Mutating an antibody Fv against ferrous iron transport protein A

The target was ferrous iron transport protein A: MKNLREAKIGETVTVVKLRGEGAVKRRIMDMGLTKGATVYIRKVAPLGDPIEVTVRGYELSLRKADAELIDVE

The starting Fv, numbered sequentially along each chain, was: VH: QVQLLQSGAELVRPGASVTLSCKASGYTSGGGPRHWVKQTPVRGLDWIGAFPPRFDRQASNQKVKGRAILTADKSSSTAYMELRSLTSEDSAVYYCTRFRGGEFRPVWGTGTTVTVSS VL: DVLMTQTPLSLPVSLGGQASISCRSSQSFPNKALLAELEWYLQKPGQSPKLLIYKASSRASGVPDRFSGSGSGTDFTLKISRVETEDLGVYYCFQSLRPPVTFGGGTKLEIK

Co-folded model of the target and the binder:
Amino acid sequence: MKNLREAKIGETVTVVKLRGEGAVKRRIMDMGLTKGATVYIRKVAPLGDPIEVTVRGYELSLRKADAELIDVE
Amino acid sequence: QVQLLQSGAELVRPGASVTLSCKASGYTSGGGPRHWVKQTPVRGLDWIGAFPPRFDRQASNQKVKGRAILTADKSSSTAYMELRSLTSEDSAVYYCTRFRGGEFRPVWGTGTTVTVSS
Amino acid sequence: DVLMTQTPLSLPVSLGGQASISCRSSQSFPNKALLAELEWYLQKPGQSPKLLIYKASSRASGVPDRFSGSGSGTDFTLKISRVETEDLGVYYCFQSLRPPVTFGGGTKLEIK
């Protein structure tokens, strides 16, 4: 299962599952990164952190650690 | 189910500011941020912006040029929009909404009418 | 900005007739990205907008099958068969793939 950190610039993916627990998971969900959401990979910094994406009509910067918890297809 | 309850109609003078509120009831985690949308008869629906989960950043349409200040209070589940330096062109119905996200249905508030008159 | 050009602006129809509304984006995106975030809304007089179609062709819950959406790339169409009084209002297409979020200019469906 591919995760969001592994997605490439210009790719559009769909969230399949969130890993993690507690406050981290709630934070990711509150950003709109929930099952079925469409995520567009806008930019990836040279070291893969952060990742800038578009979701639910807004742009969001994600840390590598959070992106690794988001399974996509 | 989730409802977005918006504050009441506002009558304001040009140059003033107004703050609109949008309280979510029945909210479930995963809903995403509240967005604000302006509606006039001539232009239809225009996106103003959103206050993303990182509360120190907002996304906004260049058309408002920084006049819209979007905030949220997590403890009360209430989103706010302050619109500054009002002109008659700001007379509109303002909606707060939560757009569709995956399996989550969109939710629209009832709208707040703002009338700017001299 | 992704501009959504909607035609016609006004669409008179007979009750029981058929309506067709066009929405064209100023940009296309790879991997069917716009199709995934292309929606149609109906706003009836005095009401908030309500979702009719999502992902360009999927009907929202409770929407009758006389509403159908189609299209891909930059060109999208909403068709309404057997128009009823409850269908009157303003129809908007909508994209949320790239900010700023943009709506079509609206199509007012009205009786001839």
């Amino acid at each position: 299962m591919k995760n969001l950190r592994e997605a490439k610039i210009g790719e559009t993916v769909t969230v399949v599952k969130l890993r993690g627990e507690g406050a981290v998971k709630r934070r990711i969900m509150d950003m709109g990164l929930t099952k079925g959401a469409t995520v567009y990979i806008r930019k990836v910094a040279p070291l893969g952190d952060p990742i800038e994406v578009t979701v639910r009509g807004y742009e969001l910067s994600l840390r590598k650690a959070d992106a690794e918890l988001i399974d996509v297809e | 189910q989730v409802q977005l309850l918006q504050s009441g109609a506002e009558l304001v003078r040009p140059g003033a500011s107004v703050t609109l509120s949008c309280k979510a009831s029945g909210y479930t985690s995963g809903g995403g941020p509240r967005h604000w949308v302006k509606q006039t008869p001539v232009r239809g629906l225009d996106w103003i912006g959103a206050f993303p989960p990182r509360f120190d950043r907002q996304a906004s349409n260049q058309k408002v040029k920084g006049r819209a200040i979007l905030t949220a209070d997590k403890s009360s589940s209430t989103a706010y929009m302050e619109l500054r330096s009002l002109t008659s062109e700001d007379s509109a119905v303002y909606y707060c909404t939560r757009f569709r996200g995956g399996e989550f249905r969109p939710v629209w508030g009832t709208g707040t009418t703002v009338t700017v008159s001299s | 900005d992704v501009l959504m050009t909607q035609t016609p602006l006004s669409l008179p129809v007979s009750l029981g007739g058929q309506a067709s509304i066009s929405c064209r984006s100023s940009q296309s995106f790879p991997n069917k990205a716009l199709l995934a975030e292309l929606e149609w809304y109906l706003q009836k007089p005095g009401q908030s907008p309500k979702l009719l179609i999502y992902k360009a062709s999927s009907r929202a819950s409770g929407v009758p099958d006389r509403f159908s959406g189609s299209g891909s790339g930059t060109d999208f169409t909403l068709k309404i068969s057997r128009v009823e009084t409850e269908d009157l209002g303003v129809y908007y297409c909508f994209q949320s793939l790239r900010p700023p979020v943009t709506f079509g200019g609206g199509t007012k469906l009205e009786i001839k």

All structures and outcomes here came from computational prediction, and none was measured in an assay.

The first variant, heavy-chain E103D, was predicted to be beneficial. This CDR-H3 residue only grazed target K35, whether as glutamate or aspartate. The mutation kept the negative charge on a shorter side chain, but the contacts did not explain the gain. The variant became the parent sequence, the best design so far and the base for further mutations.

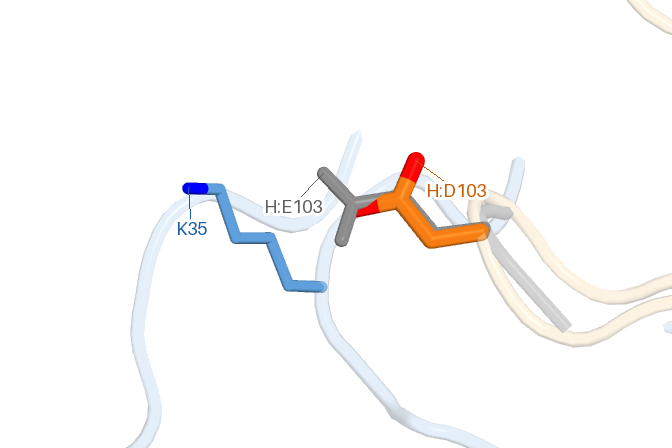
Heavy-chain E103D near target K35, with the old side chain in gray, the new one in orange and target residues in blue. These views use one predicted model apiece and draw its polar contacts as dashes; some don't hold up in repeat predictions, and the text doesn't count them.

Heavy-chain P52V and R57K, combined with light-chain P99S, were predicted to be strongly deleterious. In the parent, heavy-chain P52 packed against target Y58, light-chain P99 lay against target T54, Y58 and E59, and heavy-chain R57 had no consistent partner. The variant could not be placed on the target with confidence, leaving no new contacts to interpret.

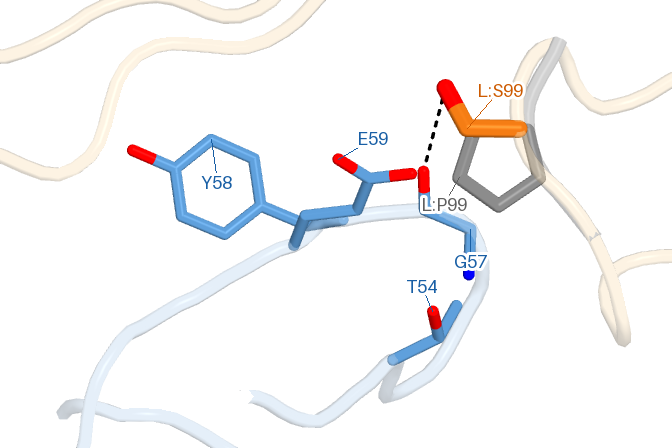
Light-chain P99S with target T54, G57, Y58 and E59.

With heavy-chain R100L, the modelled interaction got weaker. Arginine and leucine alike made only glancing contact with target R56, so removing a positive charge near it brought no evident reward. The Fv shifted: light-chain E37 and K55 gained hydrogen bonds to the backbone of target T38 and G36, while heavy-chain H35 left target G57. The cost may have come from this repositioning.

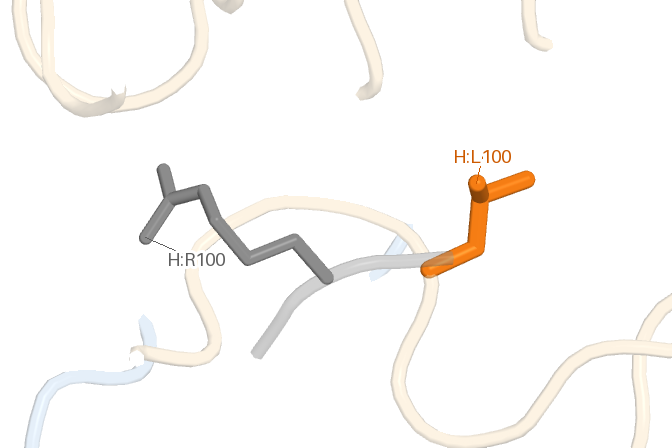
Heavy-chain R100L, with no target residue close enough to be drawn.

Heavy-chain G31Y and F55W with light-chain V101Q were predicted to be harmful. The tyrosine gained packing against target M29, and the glutamine added a hydrogen bond to the backbone of target R56. However, the bulkier tryptophan only brushed target L60 and S61, where phenylalanine had packed. The pose moved, and heavy-chain H35 lost its hold on target R56 and G57. The new contacts apparently did not make up for those lost.

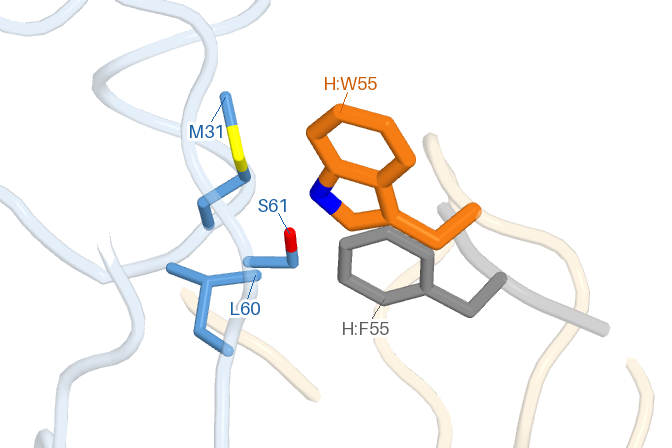
Heavy-chain F55W with target M31, L60 and S61.

Pairing heavy-chain R54Y with light-chain P99A made the modelled interaction stronger. In CDR-H2, the arginine had touched target M31 but sat close to the like charge of target R27. Tyrosine packed against the helical target residues R27 and D30 and hydrogen-bonded to D30. The light-chain alanine kept only the proline's contact with target E59, while heavy-chain H35 gained packing on target Y58. Relief of charge repulsion was a plausible explanation, though neither mutation was tested alone. Both entered the parent sequence.

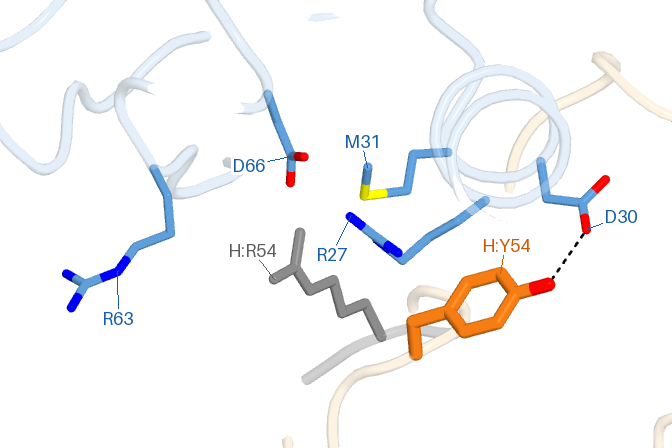
Heavy-chain R54Y with target R27, D30, M31, R63 and D66.

Heavy-chain G32V was predicted to be highly deleterious. The CDR-H1 glycine had lightly touched target D30, M31, G32 and R56, and valine made no firmer contact. Heavy-chain G30, G31 and G101 all lost their backbone hydrogen bonds to target R56. Glycine allows backbone shapes that a branched residue resists, so valine probably disturbed the loop as it was arranged in this parent.

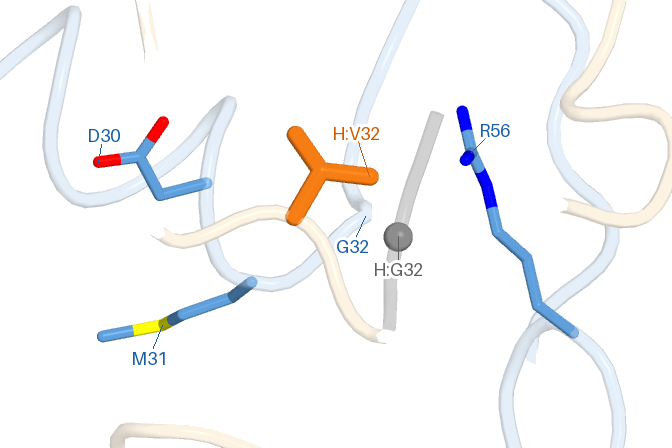
Heavy-chain G32V with target D30, M31, G32 and R56.

The modelled interaction weakened when heavy-chain Y54D was joined by light-chain F29W and E37P. Aspartate still touched target R27 but lost the tyrosine's packing and hydrogen bond with target D30, whose negative charge it shared. The light-chain proline gave up the glutamate's hydrogen bond and packing with target T38. Light-chain position 29 had no lasting contact in either form. Either lost hydrogen bond could have contributed.

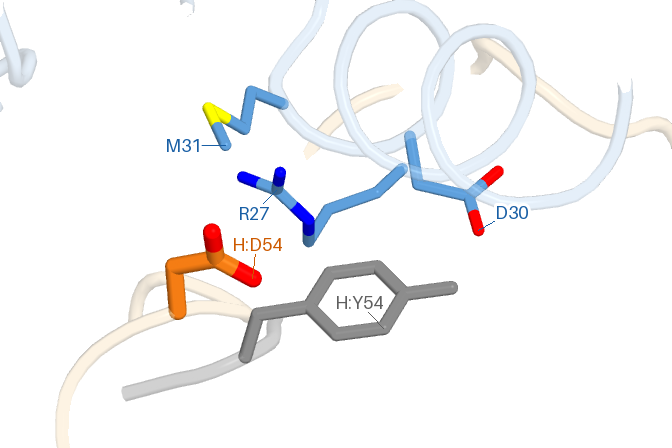
Heavy-chain Y54D with target R27, D30 and M31.

For heavy-chain G30D, G31D and P53I, the prediction was a much weaker interaction. The glycines had hydrogen-bonded to target R56 through their backbones, and the aspartates neither kept those bonds nor formed a salt bridge in their place. Isoleucine packed against target Y58, whereas proline had met target D30, and heavy-chain H35 and P52 lost their own contact with Y58. Placing acids near an arginine was not enough, perhaps because loop shape mattered more.

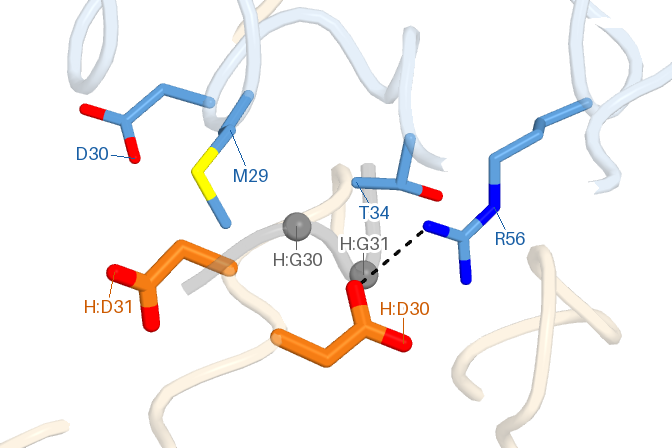
Heavy-chain G30D and G31D with target M29, D30, T34 and R56.

Heavy-chain Y54N together with light-chain A99H was predicted to be deleterious. Asparagine made no stable contact where tyrosine had engaged target R27 and D30, while histidine packed against target E59 much as alanine had. The likelier cause was therefore the lost tyrosine, since a short polar side chain seemed unable to span the same stretch of helix.

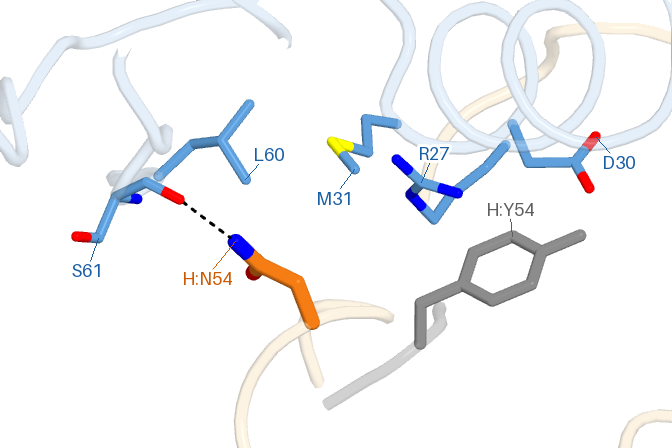
Heavy-chain Y54N with target R27, D30, M31, L60 and S61.

The heavy-chain pair P33V and R57K was predicted to be very harmful. Valine retained the proline's packing on target Y58 and added target M31, while neither arginine nor lysine held a steady contact. Heavy-chain G30, G31 and H35 lost hydrogen bonds to target R56, although heavy-chain R100 gained one. This disruption may have outweighed the extra packing, but it could not be assigned to one mutation.

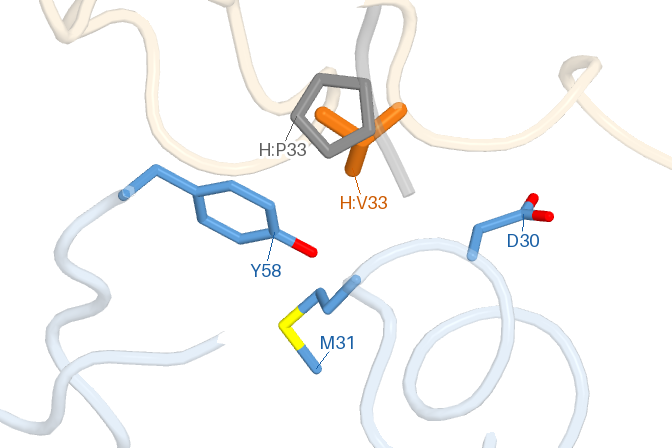
Heavy-chain P33V with target D30, M31 and Y58.

Heavy-chain P52N and F55R gave a weaker modelled interaction. Asparagine kept the packing on target Y58 and added hydrogen bonds to that residue and the backbone of target D30. Arginine preserved the phenylalanine's contacts with target M31 and L60 and bonded to the backbone of target S61. In CDR-H3, however, heavy-chain G101 and F104 lost contact with target R56. Buried polar groups must also shed water, which may explain why the added bonds did not pay off.

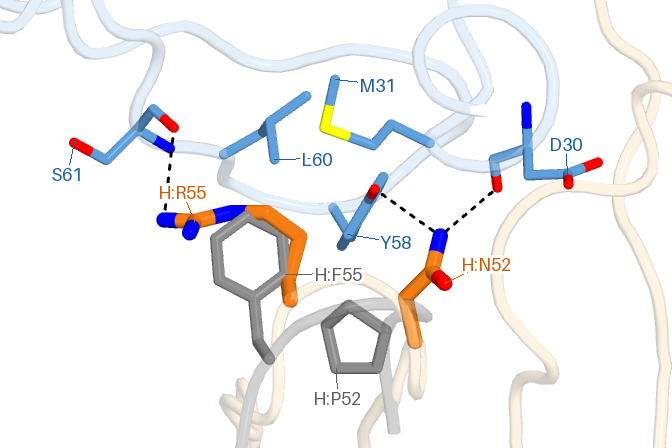
Heavy-chain F55R and P52N with target D30, M31, Y58, L60 and S61.

On its own, light-chain R98K was predicted to be harmful. The CDR-L3 arginine had packed against target Y40 despite the nearby positive charge of target R42. Lysine lost that packing and merely skimmed target T54. Because the charge was unchanged, arginine's flat guanidinium group, which suits an aromatic partner, probably made the difference.

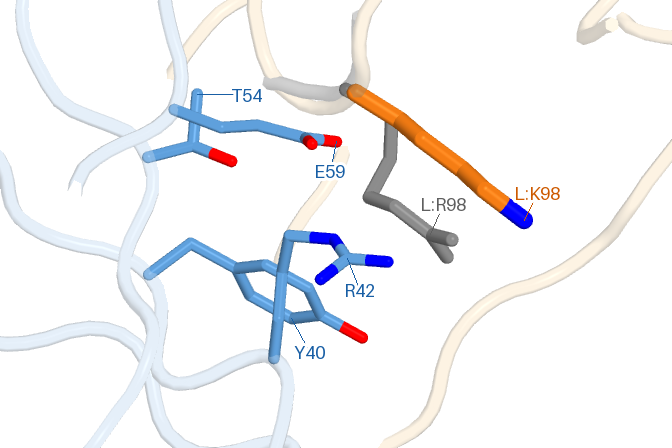
Light-chain R98K with target Y40, R42, T54 and E59.

Heavy-chain F55Q with light-chain A36S was predicted to be helpful. Phenylalanine had packed against target M31 and L60, whereas glutamine lay along L60 and S61 and hydrogen-bonded to the S61 backbone. The light-chain serine loosened the alanine's contact with target T38. A neutral amide may suit this target strand, though arginine had made the same bond in an unfavorable variant and the serine's share was unknown. Both mutations were carried forward.

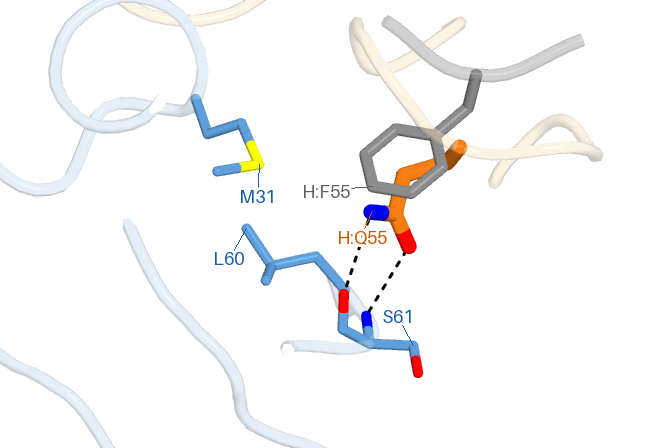
Heavy-chain F55Q with target M31, L60 and S61.

When heavy-chain G32V was combined with heavy-chain R57K, the modelled interaction got far weaker. Valine packed against target R56 in place of the glycine's light contacts around target M29 to G32, and the lysine, like the arginine, found no regular partner. Heavy-chain P53 lost target M31, and heavy-chain Q55 lost its packing on target S61, suggesting that the disturbance spread into CDR-H2.

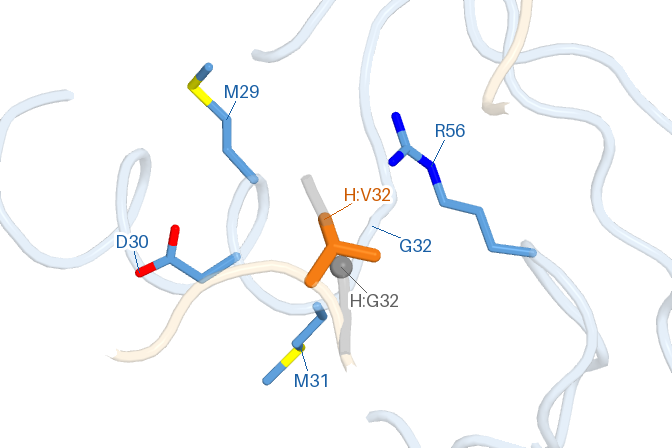
Heavy-chain G32V with target M29, D30, M31, G32 and R56.

Heavy-chain F104V plus light-chain A99S was predicted to be neutral. Valine gave up the phenylalanine's packing against target T34 and R56, staying only just within reach of R56, while serine touched target E59 as alanine had. The aromatic ring thus appeared dispensable here, unless the serine compensated for its loss. The parent sequence was kept.

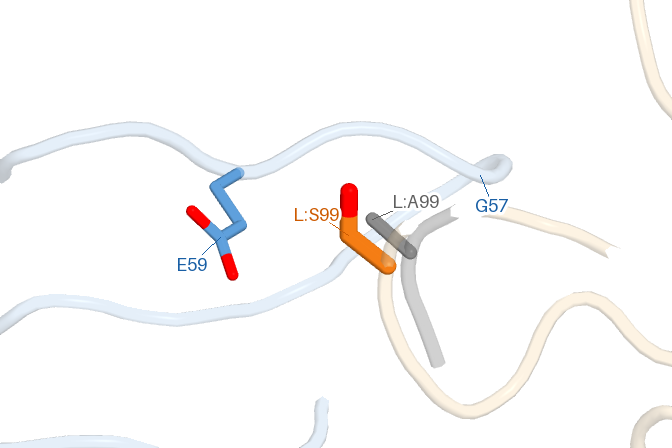
Light-chain A99S with target G57 and E59.

Heavy-chain G32V, P33V and P52V together were predicted to be beneficial. V32 packed against target D30, which glycine had only grazed. V33 kept target Y58, added target M31 and formed a backbone-to-backbone hydrogen bond with D30, something made easier by replacing proline, which has no amide hydrogen to donate. V52 extended its packing from Y58 to target L60. The pose shifted, releasing heavy-chain H35 from target R56 and G57 and bringing heavy-chain R57 into a salt bridge with target E52. Each valine had appeared earlier in a strongly deleterious variant, so they probably worked by reshaping the loops jointly, though the earlier P33V and P52V variants had also carried R57K. All were kept.

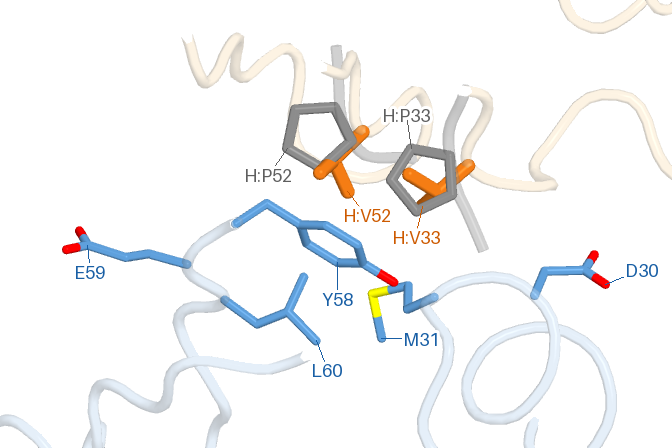
Heavy-chain P33V and P52V with target D30, M31, Y58, E59 and L60.

That variant was the best overall, with a confidently modelled interface and a far stronger predicted interaction than the starting Fv. It carried heavy-chain G32V, P33V, P52V, R54Y, F55Q and E103D, along with light-chain A36S and P99A.

Its sequence was: VH: QVQLLQSGAELVRPGASVTLSCKASGYTSGGVVRHWVKQTPVRGLDWIGAFVPYQDRQASNQKVKGRAILTADKSSSTAYMELRSLTSEDSAVYYCTRFRGGDFRPVWGTGTTVTVSS VL: DVLMTQTPLSLPVSLGGQASISCRSSQSFPNKALLSELEWYLQKPGQSPKLLIYKASSRASGVPDRFSGSGSGTDFTLKISRVETEDLGVYYCFQSLRAPVTFGGGTKLEIK

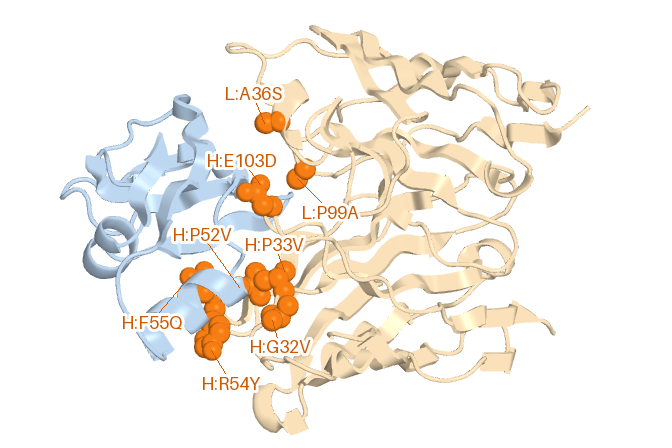
The whole final complex, with the target in pale blue, the binder in pale orange and side chains that differ from the start as orange spheres.

For this target, the predictions favored compact hydrophobic side chains against target D30, M31, Y58 and L60, supplied by valines introduced together at heavy-chain 32, 33 and 52. They favored tyrosine at heavy-chain 54 across target R27, D30 and M31, and glutamine at heavy-chain 55 beside the target S61 backbone. In the best model, heavy-chain R57 paired with target E52 and E59, while light-chain E37 and E39 paired with target R56, and E37 also hydrogen-bonded to target T38. CDR-H3 met target T34 and K35 through backbone hydrogen bonds, with aspartate preferred to glutamate at heavy-chain 103.

The predictions also favored keeping arginine at heavy-chain 100 and light-chain 98, and avoiding valine at heavy-chain 32 without its partner mutations. On the less certain evidence of combined mutations, they argued against acids at heavy-chain 30 and 31, short polar residues at heavy-chain 54, tryptophan or arginine at heavy-chain 55, lysine at heavy-chain 57 and proline at light-chain 37.